Mutations in a minibinder against a pentapeptide repeat protein

The target was a pentapeptide repeat-containing protein from Burkholderiaceae.

Target sequence: MPIEYVEFSDESSLSKMLEGSVLRYCTLKNFSLDGKNVDSVFLSCSLEDLNWYWGLFNRCLFVDTKFIGCVFRGSNFAYCRFLNCEFSDCRFEADNFHSPCSFDGTQWFGGKAARCKGLPEYAFPAPSPSR

Starting minibinder sequence: MSDKEKLRQETLEVANEVLERLSPGDVNLRSQIENMKSALEAGKMPVKDADAALSFLKNVEKEKFQ

Predicted structure:
Amino acid sequence: MPIEYVEFSDESSLSKMLEGSVLRYCTLKNFSLDGKNVDSVFLSCSLEDLNWYWGLFNRCLFVDTKFIGCVFRGSNFAYCRFLNCEFSDCRFEADNFHSPCSFDGTQWFGGKAARCKGLPEYAFPAPSPSR
Amino acid sequence: MSDKEKLRQETLEVANEVLERLSPGDVNLRSQIENMKSALEAGKMPVKDADAALSFLKNVEKEKFQ
């Protein structure tokens, strides 16, 4: 059953919801995470001011979800899908050993990004110039 | 053998096992684990980072190999 209308403000309250869960109308706000396998579905959620080091996001589905002020370092988004998601003021940075975030197999449908660094160019391509 | 050196050796062992089993398509993940391994081999990884690296490698093992 979906977990709905919950605000998670620390890692311990969230950790049980990262694998095999459906979150809807939830907010993850203002804390740091180290590691964790994530294979959950996020529907109309907001991820705000998170610092996520070495996250493993595996076949996650993000729909109508906002990422605001998040920093992901050395995190892997493997075969994820982002549908109509919005990213604002997010950074995707290398870990302490210079390995960047990766997005192998990840697909992006709609949405937008503003003031972000480190997202793959194909995630939110610039519109092709008209002929 | 010190606890620090036991942790380093365990982390290296798991890193090598993961690298051996990773599919060719996991290019970026392989590169990331190679960077961790290099730091461990050079003795340049603090204990706290080695603990985190071991946990990360076990998470990769769980996800990729069960």
């Amino acid at each position: 059953m979906p977990i709905e209308y919950v605000e998670f403000s620390d890692e311990s309250s969230l950790s049980k919801m990262l694998e095999g869960s459906v979150l809807r109308y939830c907010t993850l706000k203002n804390f740091s995470l180290d590691g964790k396998n994530v294979d959950s579905v996020f529907l109309s959620c907001s991820l705000e001011d998170l610092n996520w080091y070495w996250g493993l996001f595996n076949r996650c589905l993000f729909v109508d979800t906002k990422f605001i002020g998040c920093v992901f370092r050395g995190s892997n988004f493997a075969y994820c899908r982002f549908l109509n998601c919005e990213f604002s003021d997010c950074r995707f940075e290398a870990d302490n050993f210079h390995s960047p975030c990766s997005f192998d197999g990840t697909q992006w449908f709609g949405g937008k990004a503003a003031r972000c660094k480190g997202l793959p160019e194909y995630a939110f391509p610039a519109p092709s110039p008209s002929r | 053998m010190s606890d620090k050196e036991k942790l380093r050796q365990e982390t290296l062992e798991v890193a090598n096992e993961v690298l051996e089993r990773l599919s060719p398509g996991d290019v970026n993940l392989r590169s990331q684990i190679e960077n961790m391994k290099s730091a461990l081999e050079a003795g340049k990884m603090p204990v706290k980072d080695a603990d985190a690296a071991l946990s990360f490698l076990k998470n990769v093992e769980k996800e990729k190999f069960q």

Binding was never measured, and all structures and outcomes described here were computed.

The first mutant, F56V, was a far poorer predicted binder than its parent, the starting design. F56, in binder helix 3, had rested against target W54 and L56, and with valine the binder could not be placed reliably. A short, branched side chain probably could not cover this hydrophobic patch.

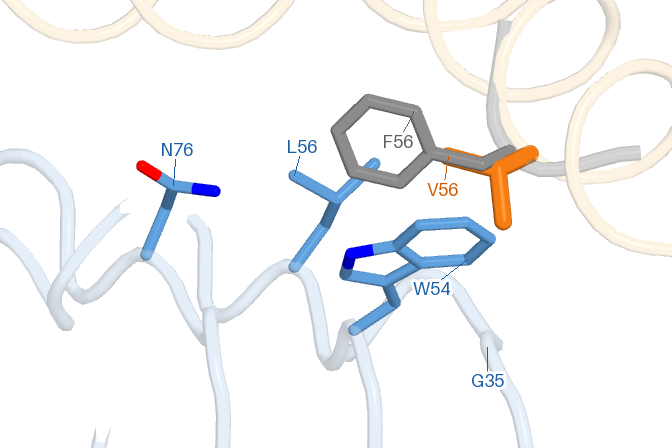
F56V overlaid on the parent's pose near target W54 and L56, with the old side chain gray, the new one orange and target residues blue. Only one of the repeated predictions is pictured each time, with dashes for its possible hydrogen bonds; the description keeps to bonds found in a majority of the models.

A53V/N59S, also in helix 3, was predicted to destabilize the complex severely. Binder A53 had touched target W54, while N59 lay against target N37 and hydrogen-bonded to it through its own backbone. No convincing binding mode remained, perhaps from crowding by valine, lost packing with serine, or both.

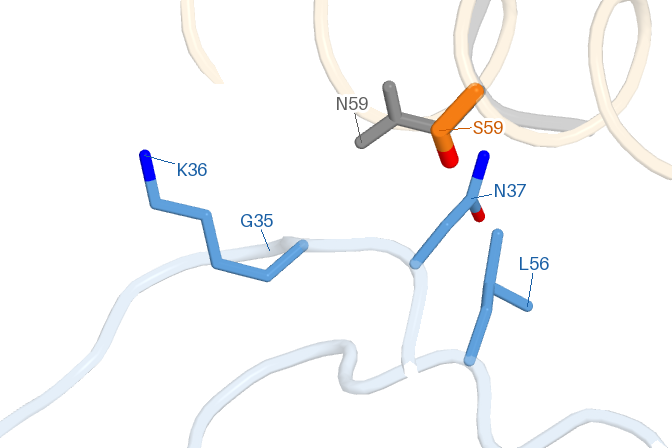
N59S overlaid on the parent's pose near target K36 and N37.

K44A was superior by the score and became the parent. Neither lysine nor alanine at this binder loop position made a consistent contact with the target, so the contacts did not explain the gain.

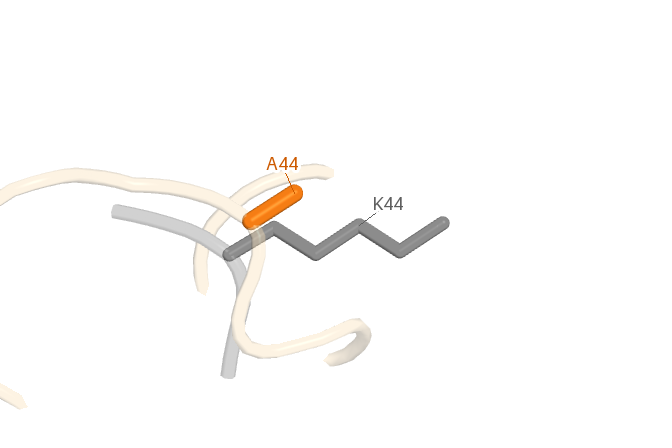
K44A, with no target residue close enough to draw.

With L29S/N35V, predicted affinity was much lower. In binder helix 2, L29 had only grazed target N76, whereas N35 hydrogen-bonded to target S99. The mutant's placement was uncertain. A valine side chain cannot make that bond, but serine may also have weakened the helix, so neither mutation could be singled out.

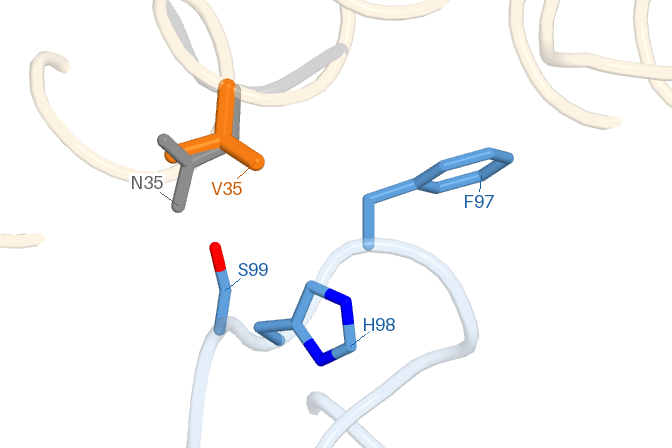
N35V superimposed on the parent's pose beside target F97, H98 and S99.

N35Y was predicted to bind far more weakly. It replaced the small amide bonded to target S99 with a large ring, and no dependable arrangement emerged. Tyrosine can form hydrogen bonds, but its hydroxyl probably reached too far to stand in for asparagine.

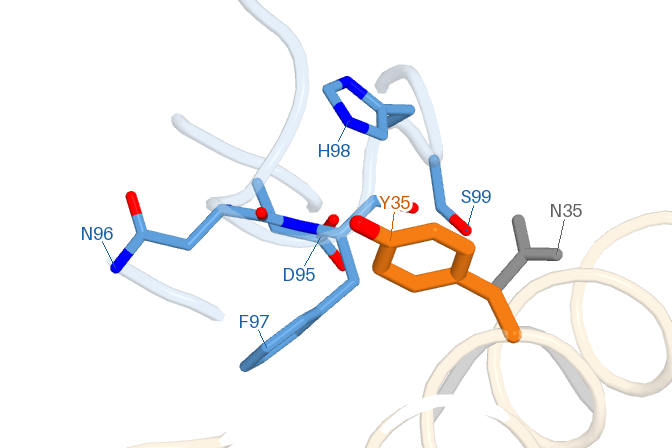
N35Y superimposed on the parent's pose beside target F97, H98 and S99.

N59L was far inferior by the score. Leucine touched target G35, K36, N37 and L56, but the hydrogen bond from the binder backbone to N37 disappeared. Broader contact apparently did not make up for a disturbed fit against this polar target loop.

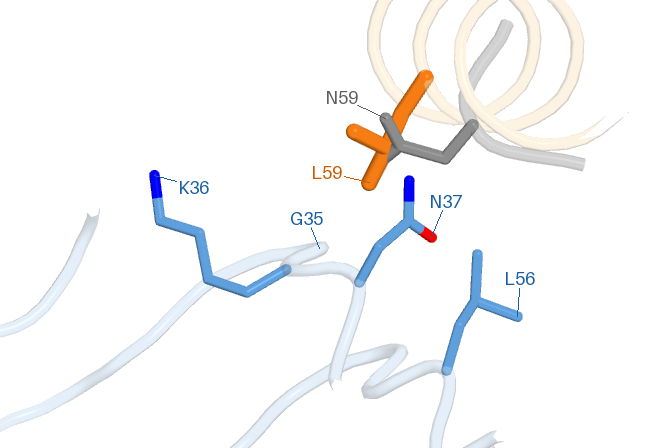
N59L with target G35, K36, N37 and L56.

E10K, in binder helix 1, was a poorer predicted binder. The mutation reversed a charge, but neither side chain engaged the target steadily, and the contacts offered no reason for the loss.

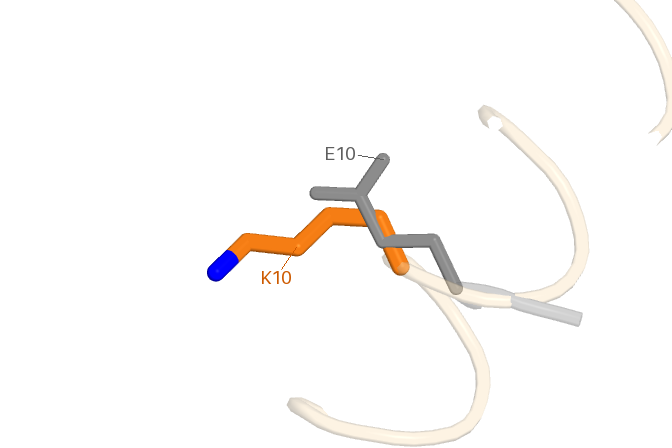
E10K, with no target residue within drawing distance.

D49Q left predicted affinity about the same and was not kept. In helix 3, aspartate had leaned on target F97. Glutamine preserved that contact, reached target W54 and hydrogen-bonded to target Y53 and N96. The new bonds may only have repaid the cost of taking polar groups out of water.

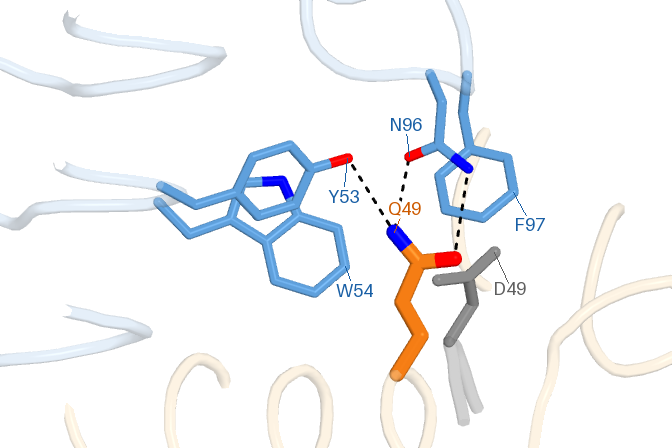
D49Q with target Y53, W54, N96 and F97.

Q32E was predicted to destabilize the complex greatly. From helix 2, binder Q32 had hydrogen-bonded to target N76, D95 and the backbone of G74, while resting on S99. With glutamate, the binder found no credible position. Glutamate has much the same shape, but its carboxylate cannot donate hydrogen bonds and was probably repelled by target D95.

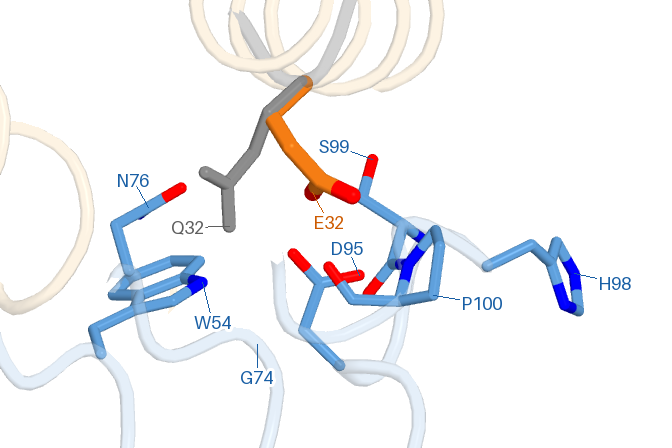
Q32E overlaid on the parent's pose among target G74, N76, D95 and S99.

A52G was predicted to bind more tightly and was carried forward with K44A. Alanine in helix 3 had packed against target W54, which glycine only brushed. Although glycine usually costs helix stability, removing the methyl group may have let the tryptophan settle better against neighboring binder residues.

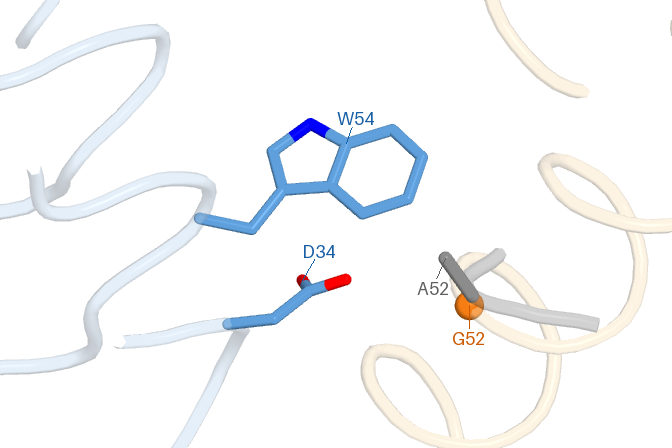
A52G with target D34 and W54.

Q32K/E63H had much lower predicted affinity. Lysine kept the bond to the target G74 backbone and touched W54 and S99, but lost the bonds to N76 and D95. In helix 3, histidine hydrogen-bonded to target N37, giving up glutamate's salt bridge to target R59 and its contact with N58. Either set of losses could have been responsible.

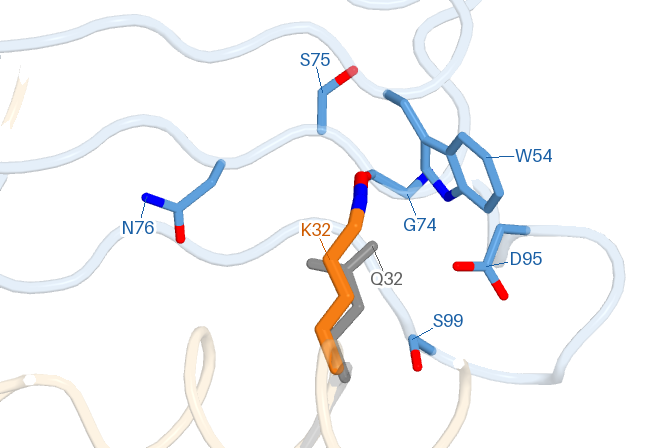
Q32K with target W54, G74, N76, D95 and S99.

E10K/V18T was a better predicted binder, and both mutations entered the parent. These helix 1 positions had no lasting target contact before or after, leaving the mechanism unclear. E10K alone had been unfavorable, which hinted at V18T or the pairing, although that earlier parent had lacked A52G.

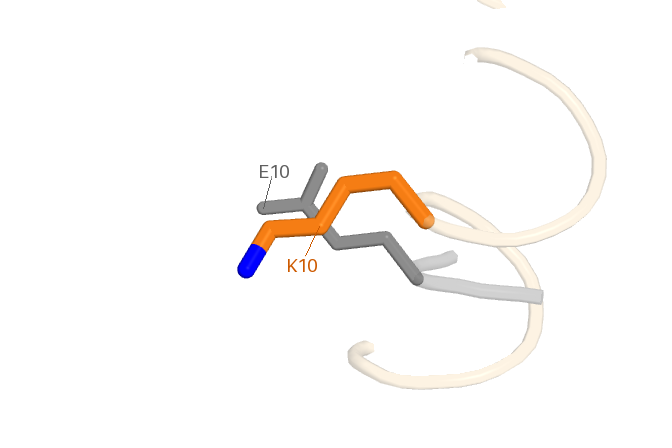
E10K from E10K/V18T, with no target residue near enough to show.

G43K was roughly level with the parent by the score, and glycine stayed. Neither residue at this binder loop position held a contact with the target, consistent with the lack of effect.

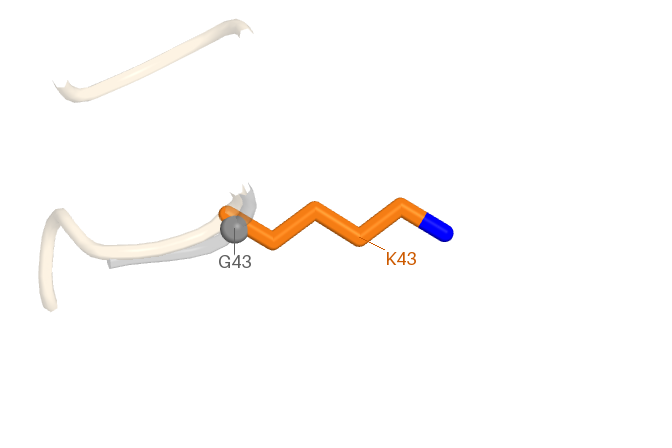
G43K, with no target residue close enough to draw.

Q32F was predicted to bind much more weakly. Phenylalanine could supply none of glutamine's hydrogen bonds to target G74, N76 and D95, and the binder's placement became unreliable. Together with the glutamate and lysine mutants, this suggested a site suited to a neutral amide that both donates and accepts hydrogen bonds.

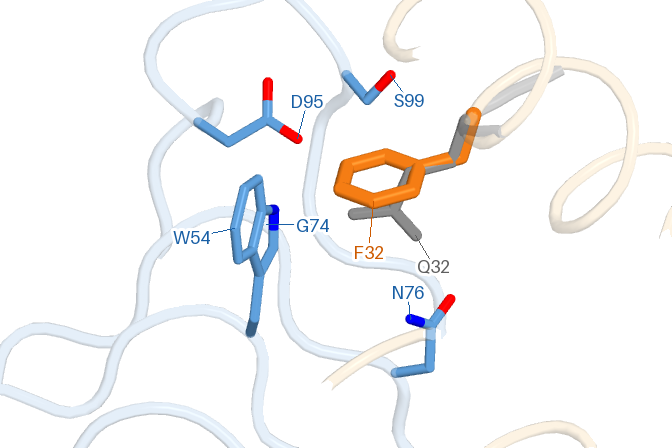
Q32F superimposed on the parent's pose among target G74, N76 and D95.

P46T was predicted to stabilize the complex and was adopted. Neither residue in this binder loop had a persistent target partner. Releasing proline's backbone constraint may have helped the flanking helices settle, though the contacts gave no evidence for it.

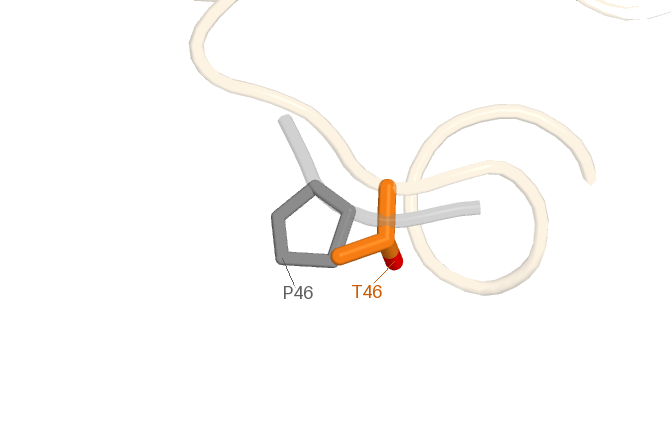
P46T, with no target residue within drawing distance.

S31E/G52A was a far poorer predicted binder. Binder S31, in helix 2, had lightly touched target S99, as G52 had target W54, and the mutant had no well-defined binding mode. Restoring alanine undid an earlier gain, but previous parents had docked with it, so the larger, charged glutamate may have contributed.

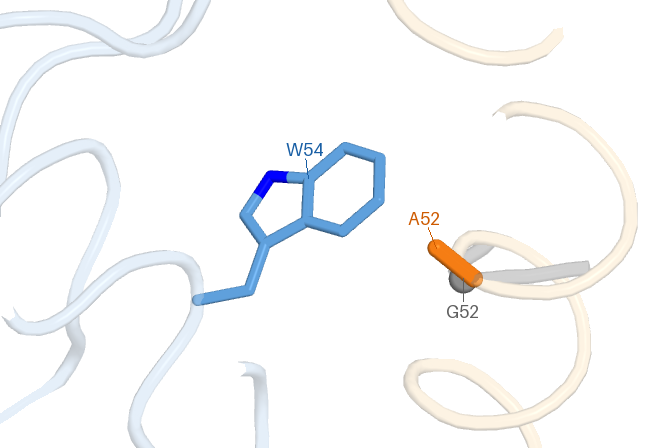
G52A overlaid on the parent's pose beside target W54.

N59Y lowered predicted affinity and was not kept. Tyrosine lay against target G35, K36 and N37 and retained the backbone hydrogen bond to N37, while binder E63 gained a bond to target N58. These contacts did not account for the decline, though the leucine result also suggested that this target loop suited asparagine better than a more hydrophobic residue.

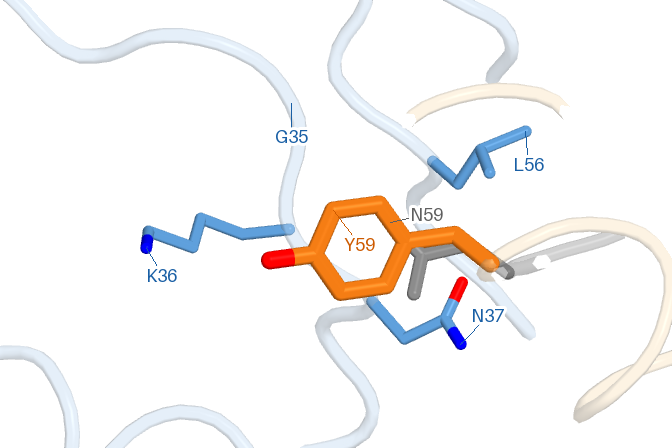
N59Y with target G35, K36, N37 and L56.

The best design overall was E10K/V18T/K44A/P46T/A52G, a far better predicted binder than the starting design, with a confidently modelled interface.

Final sequence: MSDKEKLRQKTLEVANETLERLSPGDVNLRSQIENMKSALEAGAMTVKDADGALSFLKNVEKEKFQ

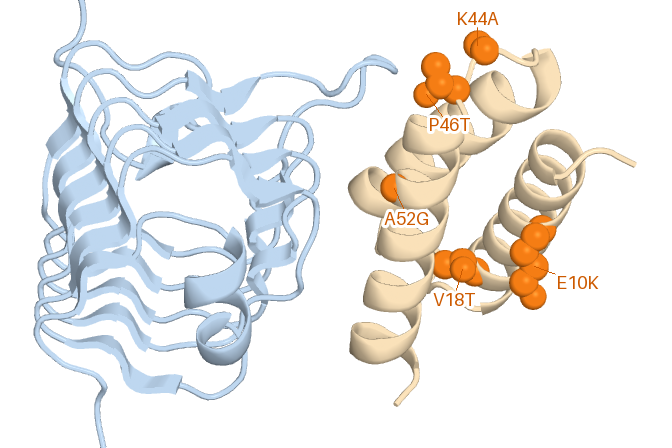
The final complex, with the target pale blue, the binder pale orange and side chains that differ from the start as orange spheres.

The predictions favored a binder that covered target W54 and L56 with a large hydrophobic side chain, F56, supported by M36, A53 and V60, with glycine preferred to alanine at binder position 52. Around that patch they favored amides: binder Q32 for target G74, N76 and D95, binder N35 for target S99, and binder N59 for target N37.

Other modelled contacts were less well tested. Binder A39, M45 and D49 lay against target F97, binder N28 bonded to target D104, and binder K62 and E63 formed salt bridges with target E19 and R59, respectively.

On the binder, the predictions disfavored shrinking F56, putting a charge or a ring at position 32, and replacing N35 or N59 with aromatic or hydrophobic residues. Added contacts alone brought no predicted gain. The favored designs kept the hydrophobic patch and its surrounding hydrogen bonds, left room beside target W54, and otherwise changed only in helix 1 and the loop before helix 3, at positions without steady target contact.